Designing a minibinder against the histidine phosphotransferase ChpT

The target is the histidine phosphotransferase ChpT C-terminal domain-containing protein from Roseivivax.

Target sequence: MPEPSSELARLVGSRICHDLISPIGAISNGLELLSMVAPPGTEPEELALIEHSARAAAARIRLFRLAFGATRQAGKVAADELRAILADVTADSRLDVALRASGDVPRVEAQFCCLAILCFETALPRGGLLTADWNDARWRIASTAEPRHADSDLWRLLTSGDPVPDVTPAQVQFRILADCAHAEGRPVQIDDDADALVMTI

Starting binder: DLEDFFDLFDDFFDKFSDPPGPDSTDDYYSFALDVLESLLAIIKKFSEESGFPDDDIKDFIENEEKKLNRLRKKLK

Co-folded model of the target and the binder:
Amino acid sequence: MPEPSSELARLVGSRICHDLISPIGAISNGLELLSMVAPPGTEPEELALIEHSARAAAARIRLFRLAFGATRQAGKVAADELRAILADVTADSRLDVALRASGDVPRVEAQFCCLAILCFETALPRGGLLTADWNDARWRIASTAEPRHADSDLWRLLTSGDPVPDVTPAQVQFRILADCAHAEGRPVQIDDDADALVMTI
Amino acid sequence: DLEDFFDLFDDFFDKFSDPPGPDSTDDYYSFALDVLESLLAIIKKFSEESGFPDDDIKDFIENEEKKLNRLRKKLK
Repeated sequence: MPEPSSELARLVGSRICHDLISPIGAISNGLELLSMVAPPGTEPEELALIEHSARAAAARIRLFRLAFGATRQAGKVAADELRAILADVTADSRLDVALRASGDVPRVEAQFCCLAILCFETALPRGGLLTADWNDARWRIASTAEPRHADSDLWRLLTSGDPVPDVTPAQVQFRILADCAHAEGRPVQIDDDADALVMTI
Repeated sequence: DLEDFFDLFDDFFDKFSDPPGPDSTDDYYSFALDVLESLLAIIKKFSEESGFPDDDIKDFIENEEKKLNRLRKKLK
């Protein structure tokens, strides 16, 4: 990934902090509930909430590291490791990701995958199944879930060579994916029809 | 530095994955308070070092720190 601008770095920072508010709030609420229990030690549900929320936060940060990493080293990510991160990220959501890859995935390809999944999150407000197929050269990320709500300006950003309009922190993945795809010479193709939304990278 | 933030958070999560044993219930609540404090400190440090003006994050951190102080007092 090219070195992000000062504004892009601020958008990423804002995105990360805002996405952590929910799991931190959940931990805080779990602790409040524990403080109200009498007698002490009757708290398995509250402990489960805290543990679950901490795991969700950790998984989200690991996803962001792969997607937004400001500094990358050459290397690979085990497909099983990537699959585990994606499973943990979606454990609380209606989105489910089936990663079809084996062996090791180059770090830049793991980045493309994570960015694509973040883009699909915006398009699937009620969740669904997302498949991510890696064939050692190209990604195909697809969903047949309904409803699908792909903002045409944001999704067109991925396929055009035109200057990109300003994005919000919630949309920063579109800017980063477009920049990374351009830097790597990897055209992004979007096919959105009645049957599926498909991204090919 | 974004990579320093990711390293700090990974170190935190590694510590959280080794909680007190199930036979020590009073220790787990103190551990969970420490978890919350650490997460808030990490986000506060990252917000300050990133230099972005985000009153929503500052307000959230402030409110959670107040809640944490109340919770610590209840558990003396």

All structures and changes in binding described here come from computation, and none has been checked by measurement.

The first mutant is Y28F, in the binder's second helix, where the tyrosine packs against the target's L47 and E51 and hydrogen-bonds to the latter. The mutation is predicted to be neutral, so the starting design remains the running best. Phenylalanine keeps L47 but lets go of E51, which suggests that the hydroxyl adds little.

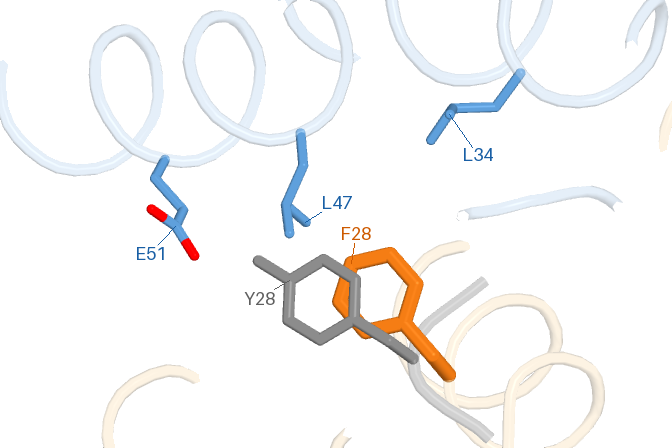
Y28F beside the target's L34, L47 and E51, with the old side chain gray, the new one orange and target residues blue. In every panel, a dashed line is a polar contact in that particular model; the discussion ignores those that don't recur across predictions.

E3N, in the binder's first helix, replaces a glutamate that forms a salt bridge with the target's R65. Predicted affinity holds level, and the mutation is set aside. Asparagine only grazes the target's R65, G69 and A70. The binder's D7 and D10 also pair with that arginine, probably making this bridge redundant.

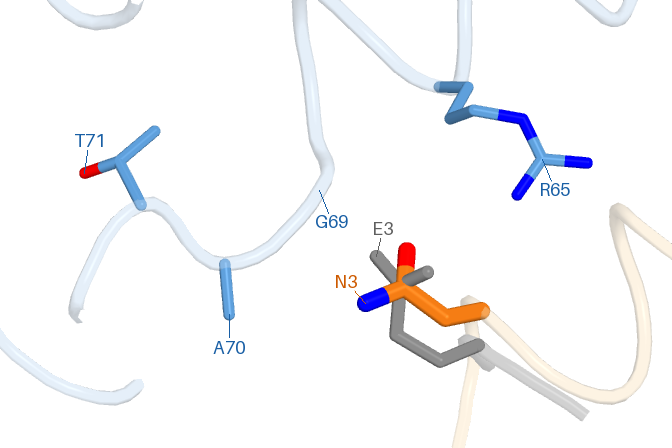
E3N with the target's R65, G69, A70 and T71.

A32S adds a hydroxyl to a second-helix alanine that rests against the target's L31 and I50. The mutant comes out about even in the prediction and is not kept. Serine holds L31 and loses I50; it seems small enough for this greasy spot to tolerate its polarity.

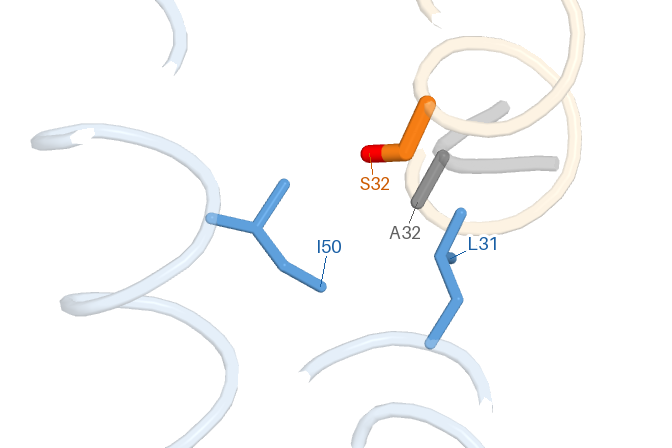
A32S with the target's L31 and I50.

Next door, L33F enlarges a binder leucine that also touches the target's L31. Binding is predicted to be essentially unchanged, and the running best stands. The ring meets the same leucine, while the binder's L36 loses its contact there, so the extra bulk apparently brings no net gain.

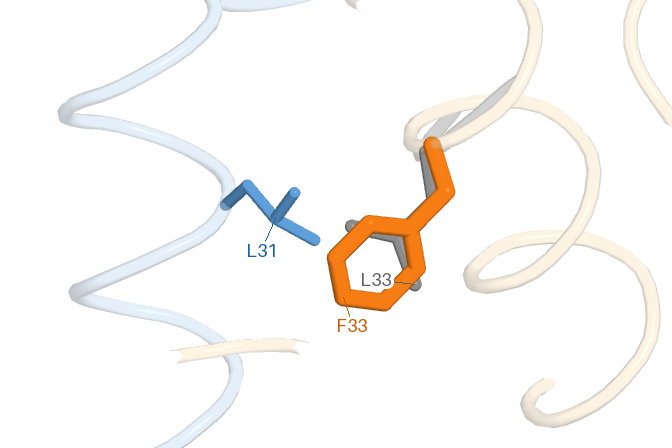
L33F with the target's L31.

I57V trims a methyl group from a third-helix isoleucine lying against the target's C17, H18 and I21. This mutant is predicted to bind better and becomes the running best. Valine keeps C17 and H18 but gives up I21. Meanwhile, in the binder's first helix, F9, F13 and F16 pick up the target's L20, A54 and I50, respectively. The smaller residue may let the binder settle differently, though the local contacts alone do not explain the gain.

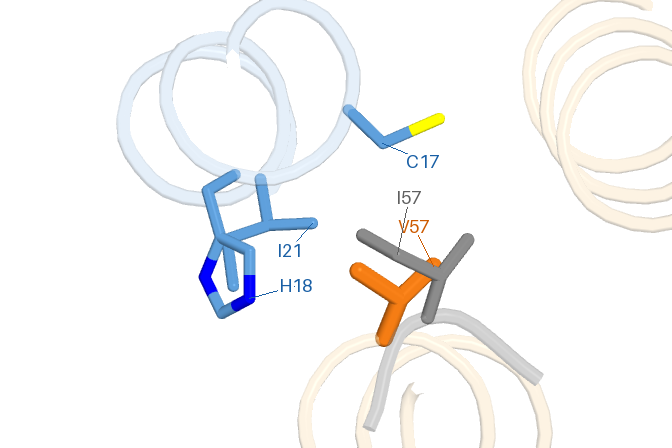
I57V with the target's C17, H18 and I21.

The next mutant combines L36F, I43A and D56V. In the binder's second helix, L36 packs on the target's S28 and L31, and I43 on its C17 and L20; in the third, D56 only brushes the target's H18. Together the mutations are predicted to be neutral, and none is adopted. The new phenylalanine extends to the target's I24, whereas the alanine scarcely reaches the surface and the valine makes no lasting contact. Packing gained at one site may offset packing lost at another.

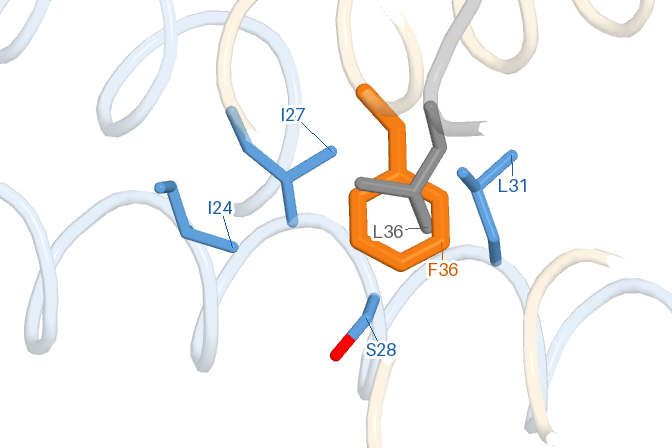
L36F with the target's I24, I27, S28 and L31.

E3T, D56N and E64K together remove three acidic groups from the binder. E3 pairs with the target's R65, D56 lies lightly against its H18, and E64, in the third helix, hydrogen-bonds to its S28. Predicted affinity falls, and the set is dropped. Threonine and asparagine make no persistent contact, and lysine leans on S28 without the hydrogen bond. The earlier changes at positions 3 and 56 were tolerated, which casts suspicion on the lysine or the cumulative shift in charge, but neither is isolated.

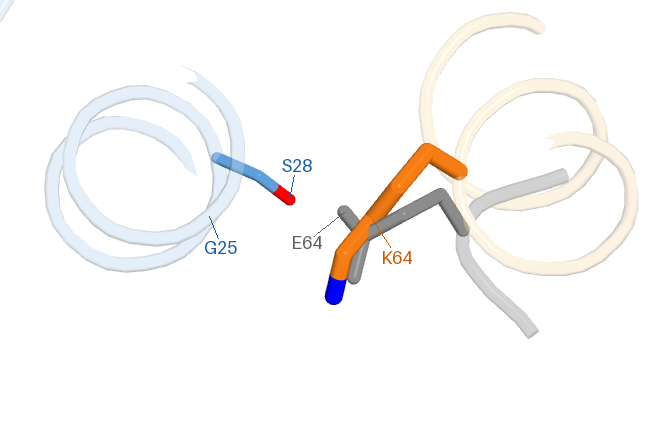
E64K with the target's G25 and S28.

S50L arrives together with F60I. The binder's S50, in the second helix, skims the target's R10 and G13, while F60, in the third, covers its I21, I24 and G25. The pair comes out behind in the prediction and is discarded. Leucine finds the target's A9, but isoleucine retains only I21. A glycine leaves an open patch on a helix, and a flat ring probably covers it better than a shorter, branched chain, although the leucine could share the blame.

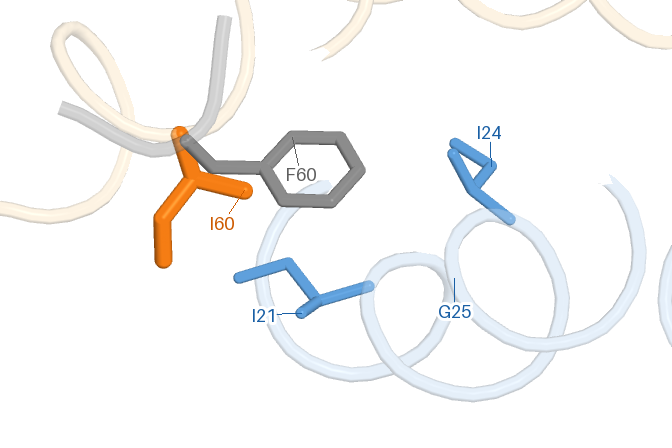
F60I with the target's I21, I24 and G25.

K67E reverses the charge of a third-helix lysine that hydrogen-bonds to the target's S28 and N29 and forms a salt bridge with its E32. This is predicted to weaken binding, leaving the running best as it was. Those interactions disappear and the new carboxylate sits close to E32, so repulsion likely compounds the loss.

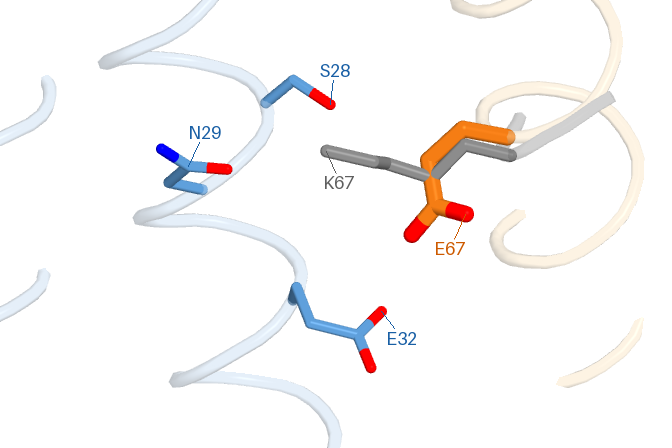
K67E with the target's S28, N29 and E32.

F60A, on its own, strips away the binder ring that lies over the target's I21, I24 and G25. The mutant is predicted to bind worse and is not kept. Like isoleucine, alanine touches only I21, and the binder's K67 also loses its salt bridge to the target's E32. This supports the idea that the ring's broad coverage matters, perhaps partly by steadying the third helix.

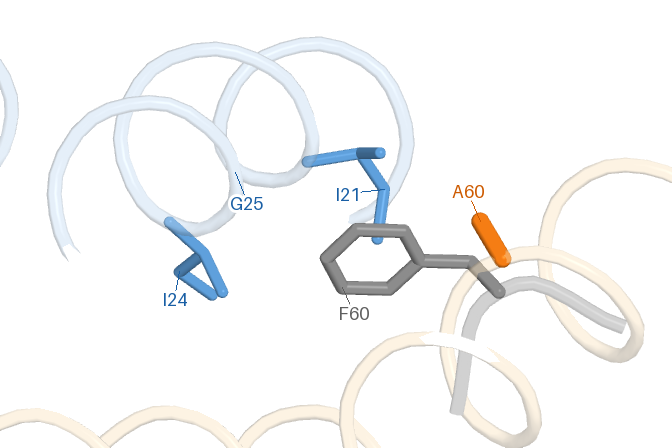
F60A with the target's I21, I24 and G25.

A32P and L33I change neighbours in the binder's second helix. In the running best, A32 packs on the target's L31, and L33 hardly reaches it. The combination is predicted to be deleterious and is dropped. Both new residues contact L31, and proline adds the target's I50, so lost local packing is not the explanation. Proline lacks the amide hydrogen that a helix needs and may distort the backbone, though it is not tested alone.

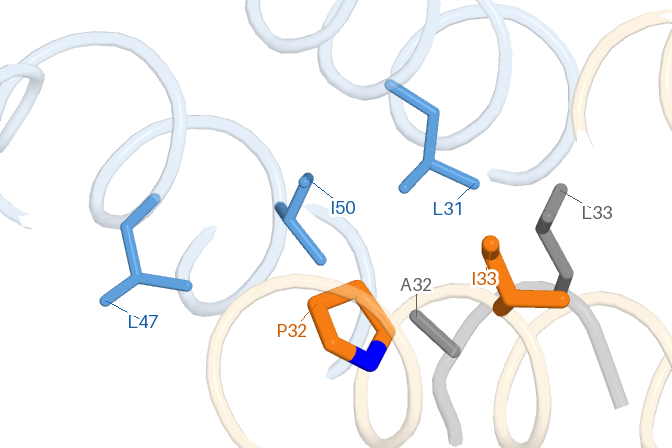
A32P and L33I with the target's L31, L47 and I50.

K67N puts a short, neutral amide in place of the binder lysine that engages the target's S28, N29 and E32. Predicted affinity drops, so the lysine stays. Asparagine makes only glancing contact with S28. With no like charges to blame, the result suggests that the lost polar interactions are valuable in themselves.

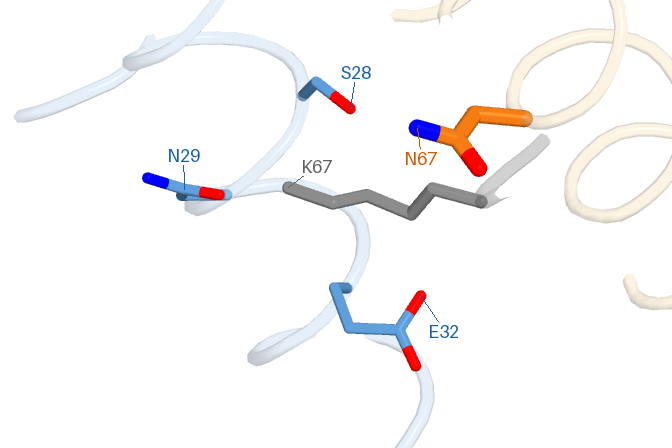
K67N with the target's S28, N29 and E32.

L36K introduces a charge where the binder's leucine packs against the target's S28 and L31. The mutant is predicted to bind worse and is set aside. Lysine keeps both contacts and even hydrogen-bonds to S28, but that probably does not repay the cost of taking a charge out of water beside a hydrophobic surface. The tolerance of phenylalanine here, albeit with other mutations, fits that reading.

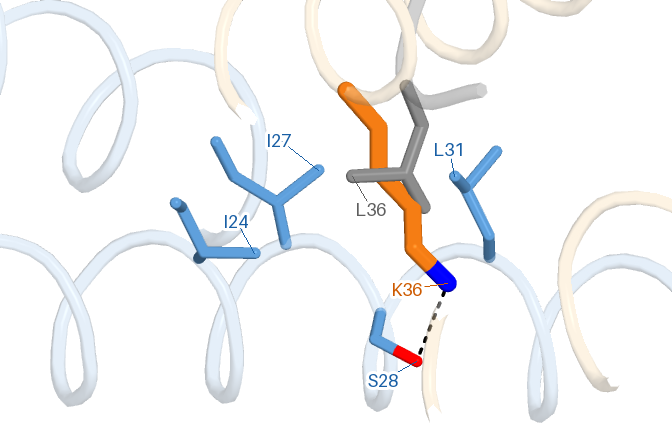
L36K with the target's I24, I27, S28 and L31.

P22L is paired with F46M. The binder's P22 is in a loop with no stable target contact, while F46, in the second helix, lies on the target's G13, I16 and C17. The pair is predicted to strengthen binding, and both mutations enter the running best. Leucine stays clear of the target, and methionine touches the same residues as the ring did. Elsewhere the binder's L2 gains the target's V12, and its D54 loses a hydrogen bond to the target's S14. Flexible methionine may fit more comfortably, or the loop may matter indirectly; the contacts do not decide it.

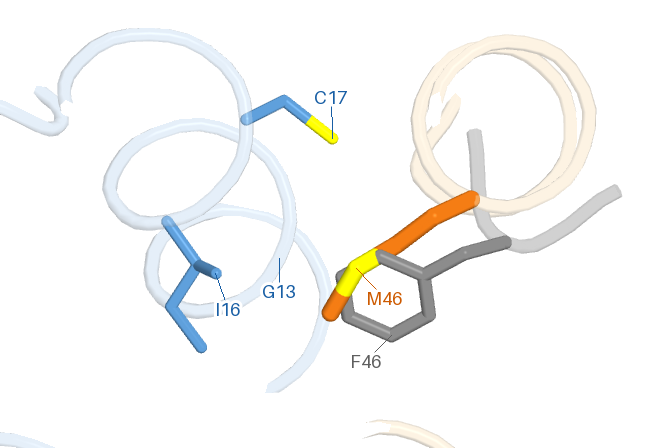
F46M with the target's G13, I16 and C17.

S17L, D23G and L68N come as a set. The binder's S17, in the first helix, just brushes the target's E51 and A54, and neither D23 in the loop nor L68 in the third helix has a steady contact. The mutant comes out ahead in the prediction, and all three mutations are carried forward. Leucine packs against the target's E51, A54 and R55, plausibly using the nonpolar stems of the charged residues, and the binder's F6 gains a backbone hydrogen bond to the target's R65. Glycine and asparagine remain off the interface, making leucine the likeliest contributor, though its effect is not separated from theirs.

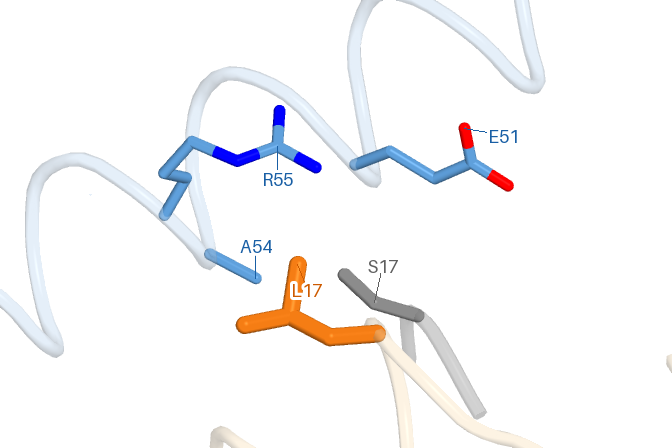
S17L with the target's E51, A54 and R55.

Another mutant carries F52Y, E64G and K67H. The binder's F52, in a loop, packs on the target's R10, L11, S14 and P169; E64 hydrogen-bonds to the target's S28; and K67 engages its S28, N29 and E32. Predicted affinity stays about the same, and the running best is unchanged. Tyrosine keeps the ring's contacts apart from R10, glycine makes none, and histidine hydrogen-bonds to both S28 and E32. Unlike glutamate or asparagine, histidine preserves bonding at this polar patch, which may be why it is tolerated. The hydrogen bond from the binder's E64 also looks dispensable in this setting.

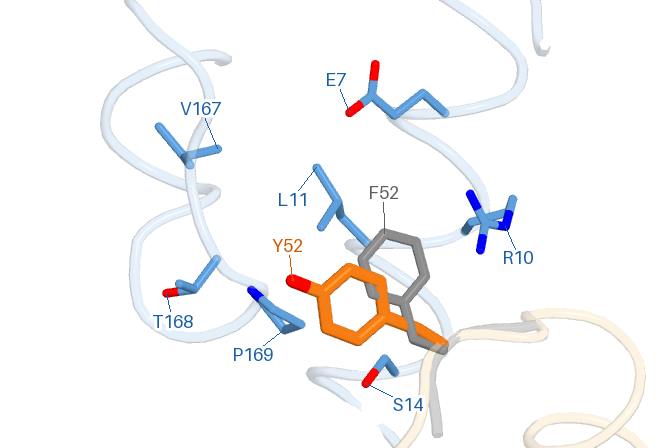
F52Y with the target's E7, R10, L11, S14, V167, T168 and P169.

F13L is combined with Y28F. The binder's F13, in the first helix, is by now nestled among the target's L20, I24, I27, A57, A58 and I61, while Y28 rests on its L34 and L47. This mutant is predicted to bind far worse and is discarded. Leucine reaches only A58 and I61, and the new phenylalanine at 28 touches the target's L47 and I50. The binder's F16 also loses the target's I27, and its D7 loses the salt bridge to the target's R65. Since Y28F alone was neutral in the starting design, the likely cause is that leucine underfills the hydrophobic pocket.

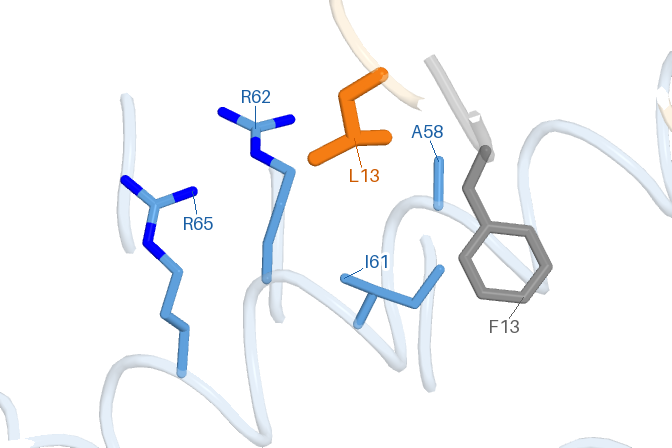
F13L with the target's A58, I61, R62 and R65, the old binder laid onto the new pose.

The best design overall carries S17L, P22L, D23G, F46M, I57V and L68N. It is predicted to bind far better than the starting design, with a confidently modelled interface.

Final binder: DLEDFFDLFDDFFDKFLDPPGLGSTDDYYSFALDVLESLLAIIKKMSEESGFPDDDVKDFIENEEKKNNRLRKKLK

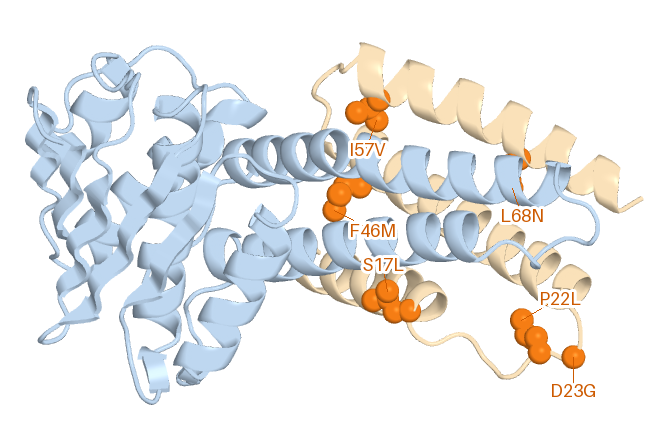
The final complex, with the target pale blue, the binder pale orange and side chains that differ from the start as orange spheres.

For this target, the predictions favor a broad hydrophobic contact anchored by aromatic rings at binder positions 13 and 60, the first filling the pocket between the target's I24 and I61, the second covering its I21, I24 and G25. Around them they favor a nonpolar residue at binder position 36 and valine at 57, along with leucine at 17 and methionine at 46, each of which arrived with other mutations. The binder's F6, F9 and F16 extend the modelled packing but were never varied.

At the edges, the predictions favor a side chain at binder position 67 that can bond to the target's S28 and E32, such as lysine or possibly histidine. Acidic binder residues face the target's R65, although the one at position 3 can be spared. The changes to avoid are shrinking either anchoring ring, placing lysine at binder position 36, putting an acid or a short amide at 67 and, less certainly, introducing proline into the second helix.